The site on this target, an enamine/imine deaminase from Pseudomonadota, poses a mixed chemical problem. It combines charged and polar helical residues with aromatic and methionine side chains, and a nanobody has to accommodate both kinds. All structures and outcomes here are computed rather than measured, so real binding may differ.

Target sequence: MKPETIHPEGWAPALGYSNGMLMPDGTLHIGGQIGWDKDKNFVEGGFIAQMEQALANIAEIVRAAGGDVTDVGRLTWFVKDKAEYLAHQREVGQAYRRVFGKHFPAMSMLIVQDLVEDDALIEIEATAFIAPST

Starting nanobody: EVQLVESGGGLVQPGGSLRLSCAASGFEVMDDAMSWVRQAPGKGLEWIGRIYVFGFLKYNPSLKSLVTISRDNSKNTLYLQMNSLRAEDTATYYCAREGYGVLADLGGFDIWGQGTTVTVSS

Folding the sequences together gives this model.
Amino acid sequence: MKPETIHPEGWAPALGYSNGMLMPDGTLHIGGQIGWDKDKNFVEGGFIAQMEQALANIAEIVRAAGGDVTDVGRLTWFVKDKAEYLAHQREVGQAYRRVFGKHFPAMSMLIVQDLVEDDALIEIEATAFIAPST
Amino acid sequence: EVQLVESGGGLVQPGGSLRLSCAASGFEVMDDAMSWVRQAPGKGLEWIGRIYVFGFLKYNPSLKSLVTISRDNSKNTLYLQMNSLRAEDTATYYCAREGYGVLADLGGFDIWGQGTTVTVSS
């Protein structure tokens, strides 16, 4: 059995990476998601809006693989501006709950000097487990 | 209505341990930064520590060895574990919700509990 590329229906082409790779053992590797929609347009509304969109993108990739957000076991957060997280705790928590509910995977949050996409304020990568079909 | 209710205070001997609880209603503790603060009799407020939305912690350096903050999102409850208590730890202990940015240590708490009193005495 070989890895399966996961690409949600209607999303713009990835062009050199995969949004998800589903391994035969059920491990789903989710490539880093930024605050753009399925057409690669950045959402308006700054850090919180981009955060919520990145989480929604992860949720869509998991669903395209046959899972749900509760199958996500790890999130790694790459944030350009620590103050955006620290200053907006309520908005961060509420945006997270809208997408992931009360599911809290293992997490790391790292502050980075920059992200490759000029308009990205945050990037989030994930790992999930999708039970193999039998 | 948004409320915070502290419990678990009481009389404890020096060297003892105590766990305080802070039950929240009207909001989810997972959605906010939360702090523990204490006030000794006749003294000002002393910040103990903070738990951020995703469980990251910051402590008052002078109290770090004494306390552990934790949270149970399924019970919507914040905890303060205190160990090796001394007479100077006698205070009213409050939990509080951060109302604004937490980069300053100044007041920004929009909801306070009534407090629970801890007395450390022989």

Numbering is sequential along each chain and follows no antibody scheme.

## Variant 1

Do E28R and F54L strengthen binding?

Prediction: No, binding is expected to stay about the same, so the start remains the running best. In CDR1, Arg28 turns a salt bridge with target Lys102 into a meeting of like charges. In CDR2, Leu54 keeps target Trp77, Tyr85, Val92 and Tyr96 but loses Phe104, Met107 and Met109. Binder Phe56 picks up target Met107 and Ser108, perhaps compensating.

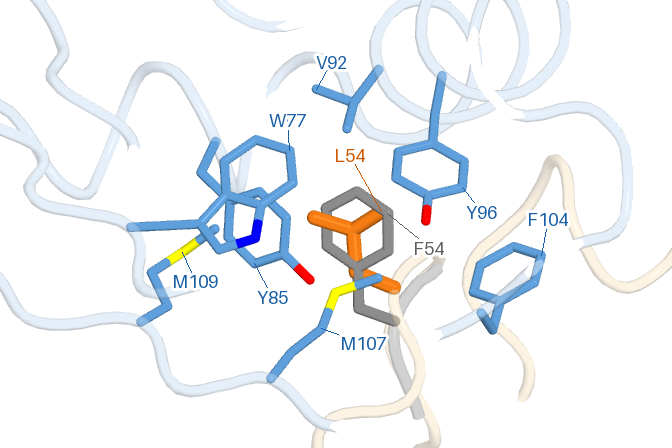
F54L near target Trp77, Tyr85 and Tyr96, with the old side chain gray, the new one orange and target residues blue. Here and below, any dashes link polar atoms that lie close in one sampled model; only those that persist from model to model count as bonds in the text.

## Variant 2

Would dropping D31F from the panel mean missing a better binder?

Prediction: Yes, it is predicted to bind better and becomes the running best. This CDR1 position gives up a salt bridge to target Arg97, instead lying against that residue and reaching Gly101, Lys102 and Phe104. Broad packing is probably worth more here than the ion pair.

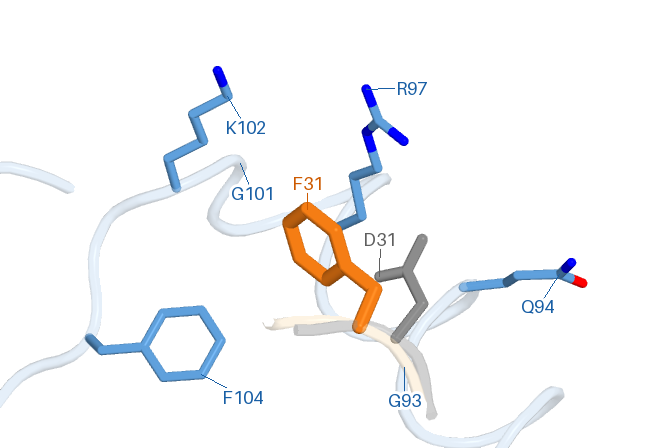
D31F with target Gly93, Arg97, Lys102 and Phe104.

## Variant 3

Do G99K and Y100D favor or disfavor binding?

Prediction: They favor modelled binding, and both join the running best. In CDR3, Tyr100 has no lasting contact, whereas Asp100 rests against target Arg90 and hydrogen-bonds to the Glu91 backbone. Binder position 99 only grazes the target either way. Aspartate looks the likelier contributor, but neither replacement is tested alone.

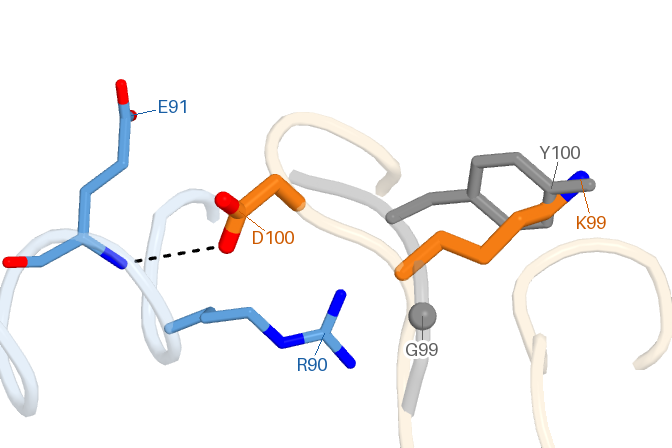
Y100D and G99K with target Arg90 and Glu91.

## Variant 4

Does F56Y tighten binding?

Prediction: No, computed binding barely changes, and the running best stands. Phe56 in CDR2 touches target Tyr85 and Met109, while Tyr56 holds neither. Those contacts may be dispensable, or offset by new hydrogen bonds from binder Asp100.

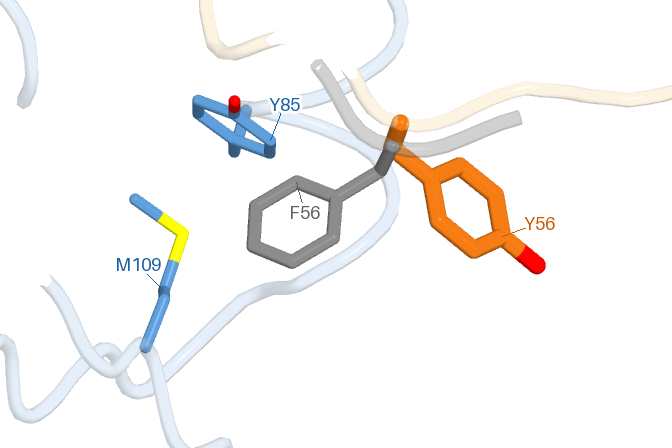
F56Y with target Tyr85 and Met109.

## Variant 5

Would skipping F31Y with A33H overlook a better binder?

Prediction: No, drop the pair; predicted binding declines sharply. Binder Tyr31 hydrogen-bonds to the backbone of target Gly101 but loses Lys102, while binder His33 keeps alanine's contact with target Gln89. Binder Val53 and Phe56 each lose some packing. The added bulk may unsettle the fit, though either replacement could be responsible.

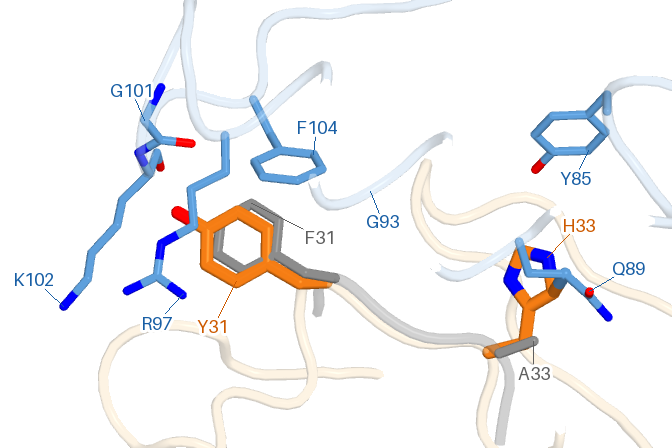
F31Y and A33H with target Gln89, Gly101 and Lys102.

## Variant 6

Do A33K and R97A help or hinder binding?

Prediction: They are expected to do neither and are not kept. Binder Lys33 adds a hydrogen bond to the backbone of target Leu86, and binder Ala97 removes a positive charge near target Arg90. Lost CDR2 packing against target Tyr85 and Met109 may cancel these gains.

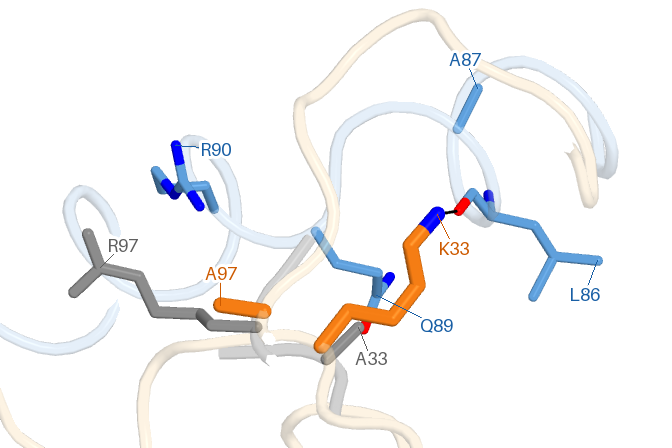
A33K and R97A with target Leu86, Gln89 and Arg90.

## Variant 7

Do A33L and D100W strengthen binding?

Prediction: No, modelled binding is far weaker, and both are discarded. The variant cannot be placed reliably, so its contacts are unknown. Larger side chains may not fit where binder Ala33 and Asp100 meet target Gln89 and Arg90, although position 33 accommodates lysine in variant 6.

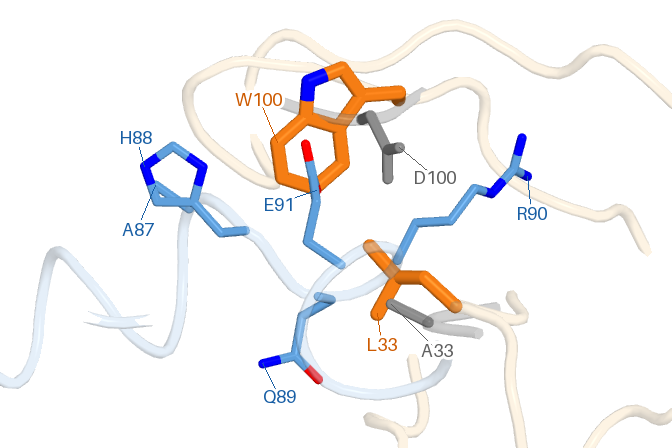
D100W and A33L with target Gln89, Arg90 and Glu91.

## Variant 8

Would leaving out M30E with F56V forfeit a better binder?

Prediction: No, expected binding is about the same, and the running best stays. Binder Glu30 retains methionine's contact with target Phe104 but loses Lys102. Binder Val56 lets go of target Tyr85 and Met109, again suggesting that position 56 is secondary.

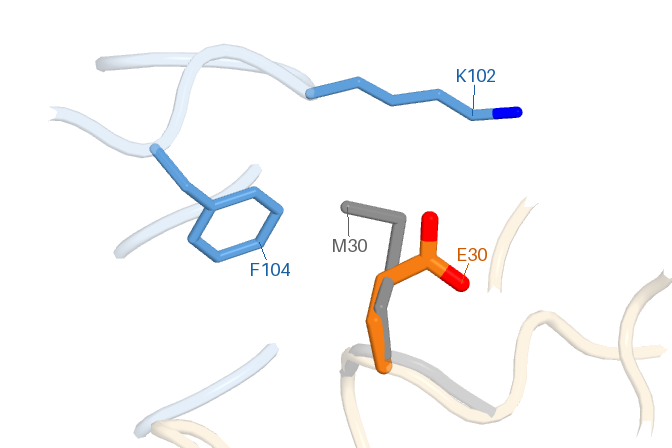
M30E with target Lys102 and Phe104.

## Variant 9

Do F31Q and V53T favor or disfavor binding?

Prediction: They strongly disfavor computed binding and are left behind. Of the phenylalanine's partners, binder Gln31 keeps only target Gly93. Binder Thr53 adds hydrogen bonds to target Tyr85 and Gln89 but loses Gly93. The polar gains apparently fail to repay the lost packing.

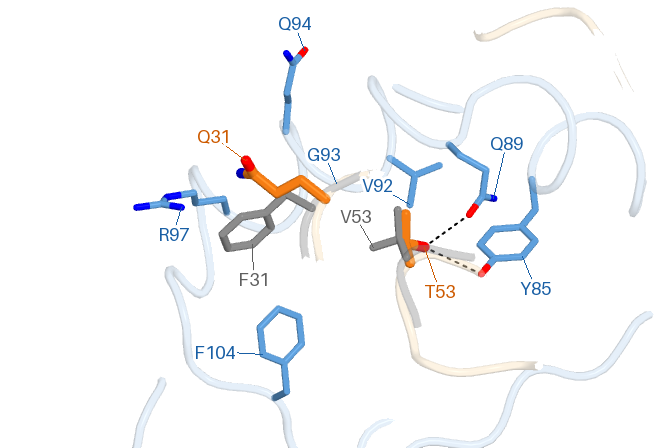
F31Q and V53T with target Tyr85, Gln89, Gly93 and Phe104.

## Variant 10

Do V53E and K99D improve binding?

Prediction: No, predicted binding gets much weaker, so neither is kept. Binder Glu53 touches target Val92 but loses valine's backbone hydrogen bond to Gln89 and its packing against Gln89 and Gly93. Binder position 99 still only brushes target Arg90. The contacts implicate position 53, though the charge reversal at 99 may also matter.

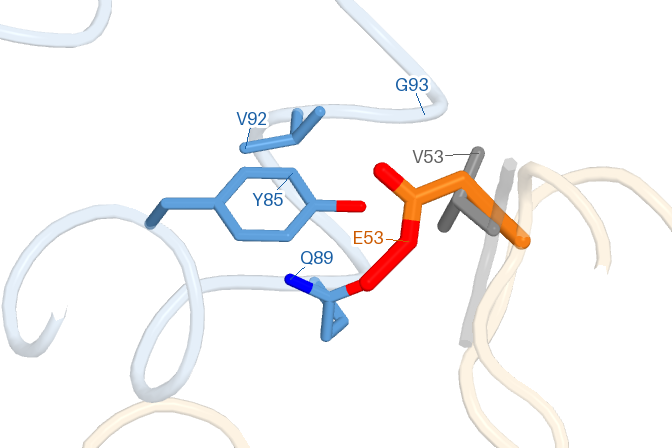
V53E with target Gln89, Val92 and Gly93.

## Variant 11

Would dropping F54Y mean missing a better binder?

Prediction: No, drop it; modelled binding falls steeply. Binder Phe54 sits among target Trp77, Tyr85, Val92, Tyr96, Phe104, Met107 and Met109, whereas the tyrosine variant finds no dependable placement. The only difference is a hydroxyl, which this hydrophobic pocket probably has no room or partner for.

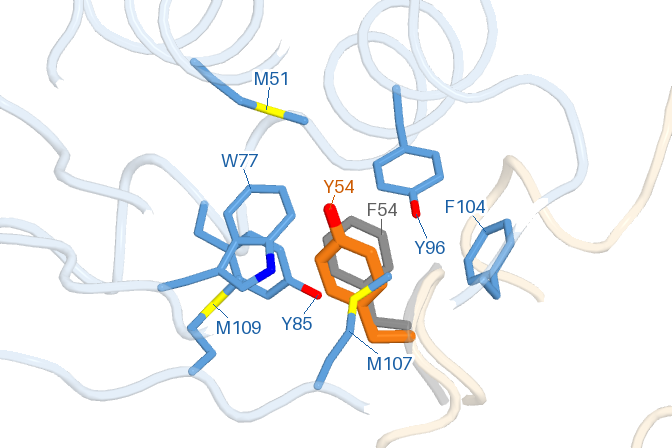
F54Y with target Met51, Trp77, Tyr96 and Met107.

## Variant 12

Do F31D and V102W help or hinder binding?

Prediction: They are expected to hinder it greatly and are discarded. Binder Asp31 regains its salt bridge with target Arg97 but loses Gly101, Lys102 and Phe104. In CDR3, Trp102 scarcely reaches the target, much like valine. The result agrees with the preference for phenylalanine in variant 2.

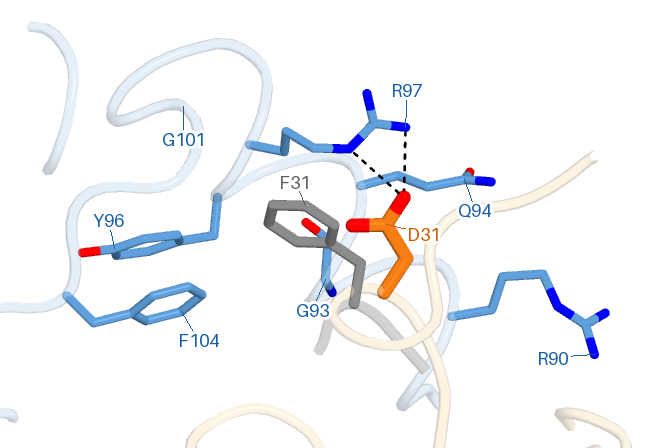
F31D with target Arg97, Gly101 and Phe104.

## Variant 13

Do V53Q and R97W strengthen binding?

Prediction: No, computed binding is far weaker, and the running best holds. No trustworthy complex emerges, so contacts cannot explain the loss. Glutamine may fit poorly where binder Val53 meets target Gln89, or tryptophan may crowd the base of CDR3.

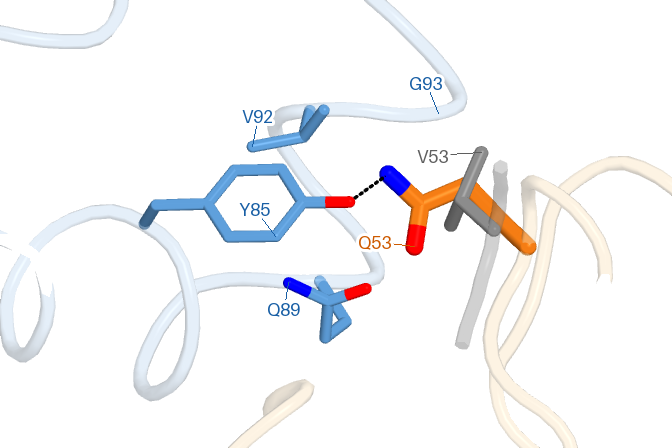
V53Q with target Tyr85, Gln89 and Gly93.

## Variant 14

Would omitting D32K with L103P sacrifice a better binder?

Prediction: No, omit them; predicted binding declines greatly. Binder Lys32 puts a positive charge beside target Arg90, where aspartate forms a salt bridge, and the backbone of binder Glu98 loses its hydrogen bond to that arginine. Binder Pro103 keeps leucine's contact with target Ala87. Repulsion is a plausible cause, though proline could also distort CDR3.

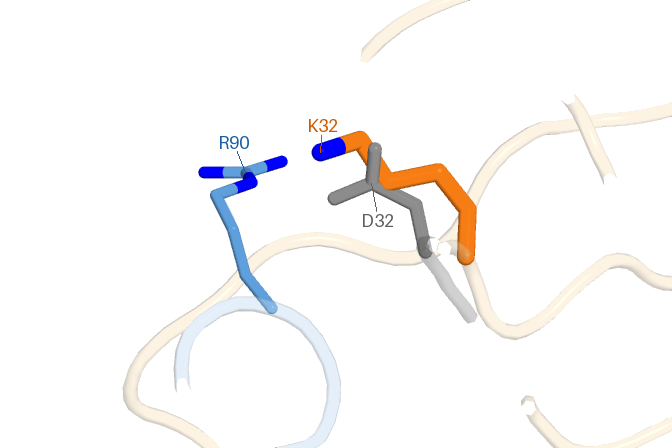
D32K with target Arg90.

## Variant 15

Do D32E and E98N favor or disfavor binding?

Prediction: They favor modelled binding, and both enter the running best. Binder Glu32 preserves the salt bridge with target Arg90 and adds packing, perhaps through its longer reach. Binder Asn98 keeps the backbone hydrogen bond to that arginine. Binder Asp100 gains contacts with target His88, Gln89 and Arg90, but these also appear in losing variants and cannot alone explain the gain.

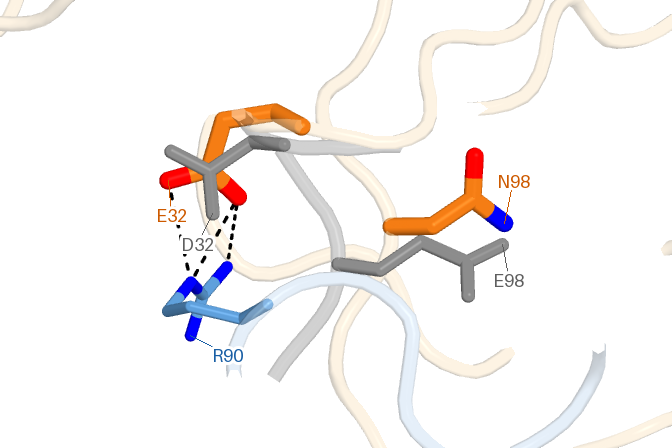
D32E and E98N with target Arg90.

## Variant 16

Does N98D tighten binding?

Prediction: No, binding is expected to be much weaker, so Asn98 stays. Binder Asp98 loses the backbone hydrogen bond to target Arg90, while binder Glu32 and Asp100 also shed contacts. Another carboxylate near these acidic residues may disturb their arrangement.

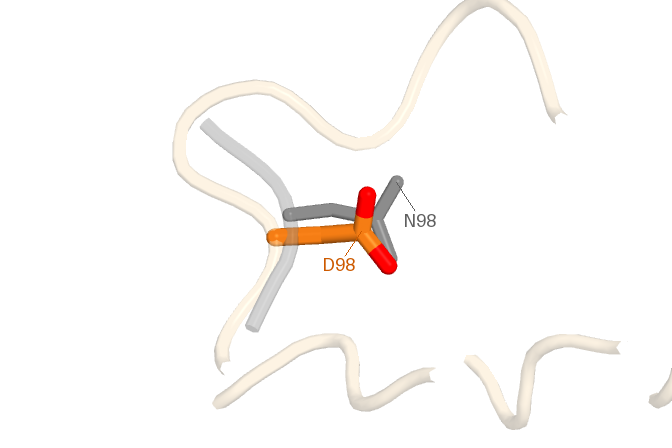
N98D, with no target residue close enough to be drawn.

## Variant 17

Would dropping F54N with D100E mean missing a better binder?

Prediction: No, drop them; computed binding is far poorer. Without a reliable pose, the cause is uncertain. Binder Asn54 would offer a small polar group to the hydrophobic pocket, and binder Glu100 may be too long to reproduce aspartate's hydrogen bonds to the target backbone.

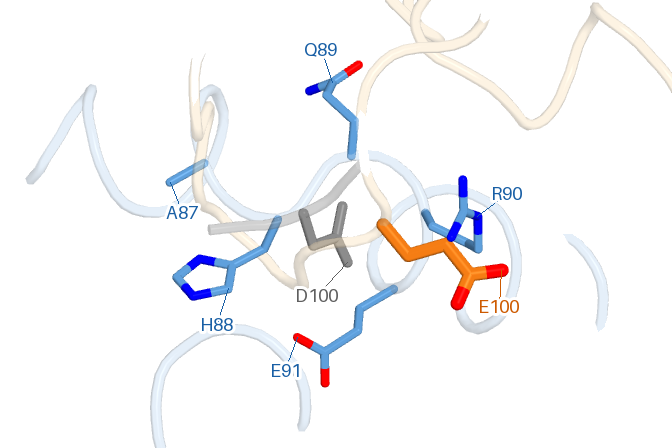
D100E, laid onto the earlier design's pose, with target His88, Gln89, Arg90 and Glu91.

## What the target wants

The overall best is variant 15, which carries D31F, D32E, E98N, G99K and Y100D. It is predicted to bind far better than the start, with moderate confidence in the modelled interface.

Final nanobody: EVQLVESGGGLVQPGGSLRLSCAASGFEVMFEAMSWVRQAPGKGLEWIGRIYVFGFLKYNPSLKSLVTISRDNSKNTLYLQMNSLRAEDTATYYCARNKDGVLADLGGFDIWGQGTTVTVSS

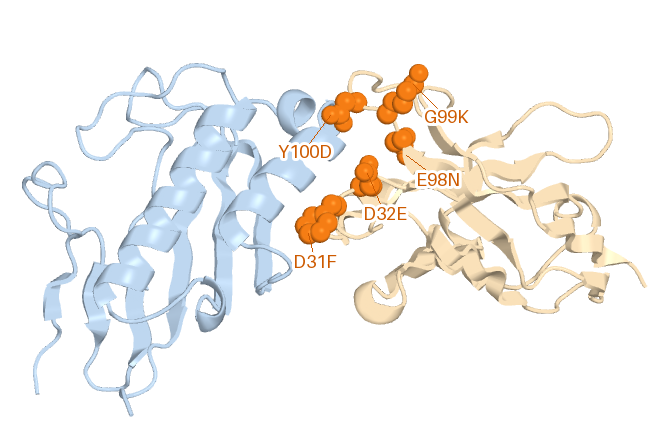
The final complex, with the target pale blue, the binder pale orange and side chains that differ from the start as orange spheres.

The predictions favor two hydrophobic anchors on the binder: Phe31 against target Arg97 and the adjoining loop, and Phe54 in the pocket around target Trp77. Leucine appears tolerable at 54. Beside it, compact, nonpolar Val53 suits the target helix at Gln89 and Gly93.

Around target Arg90, they favor a polar network of binder residues: Glu32 and Asp110 for salt bridges, neutral Asn98 for its backbone hydrogen bond, and short, acidic Asp100 against the target backbone. Binder positions 28, 30 and 56 seem more forgiving.

The clearest things to avoid in the binder, by these predictions, are tyrosine at 54 and aspartate at 98, each tested alone. Polar residues at 31 or 53, positive charge at 32 and replacements for Asp100 also fare badly, though that evidence comes mostly from paired replacements.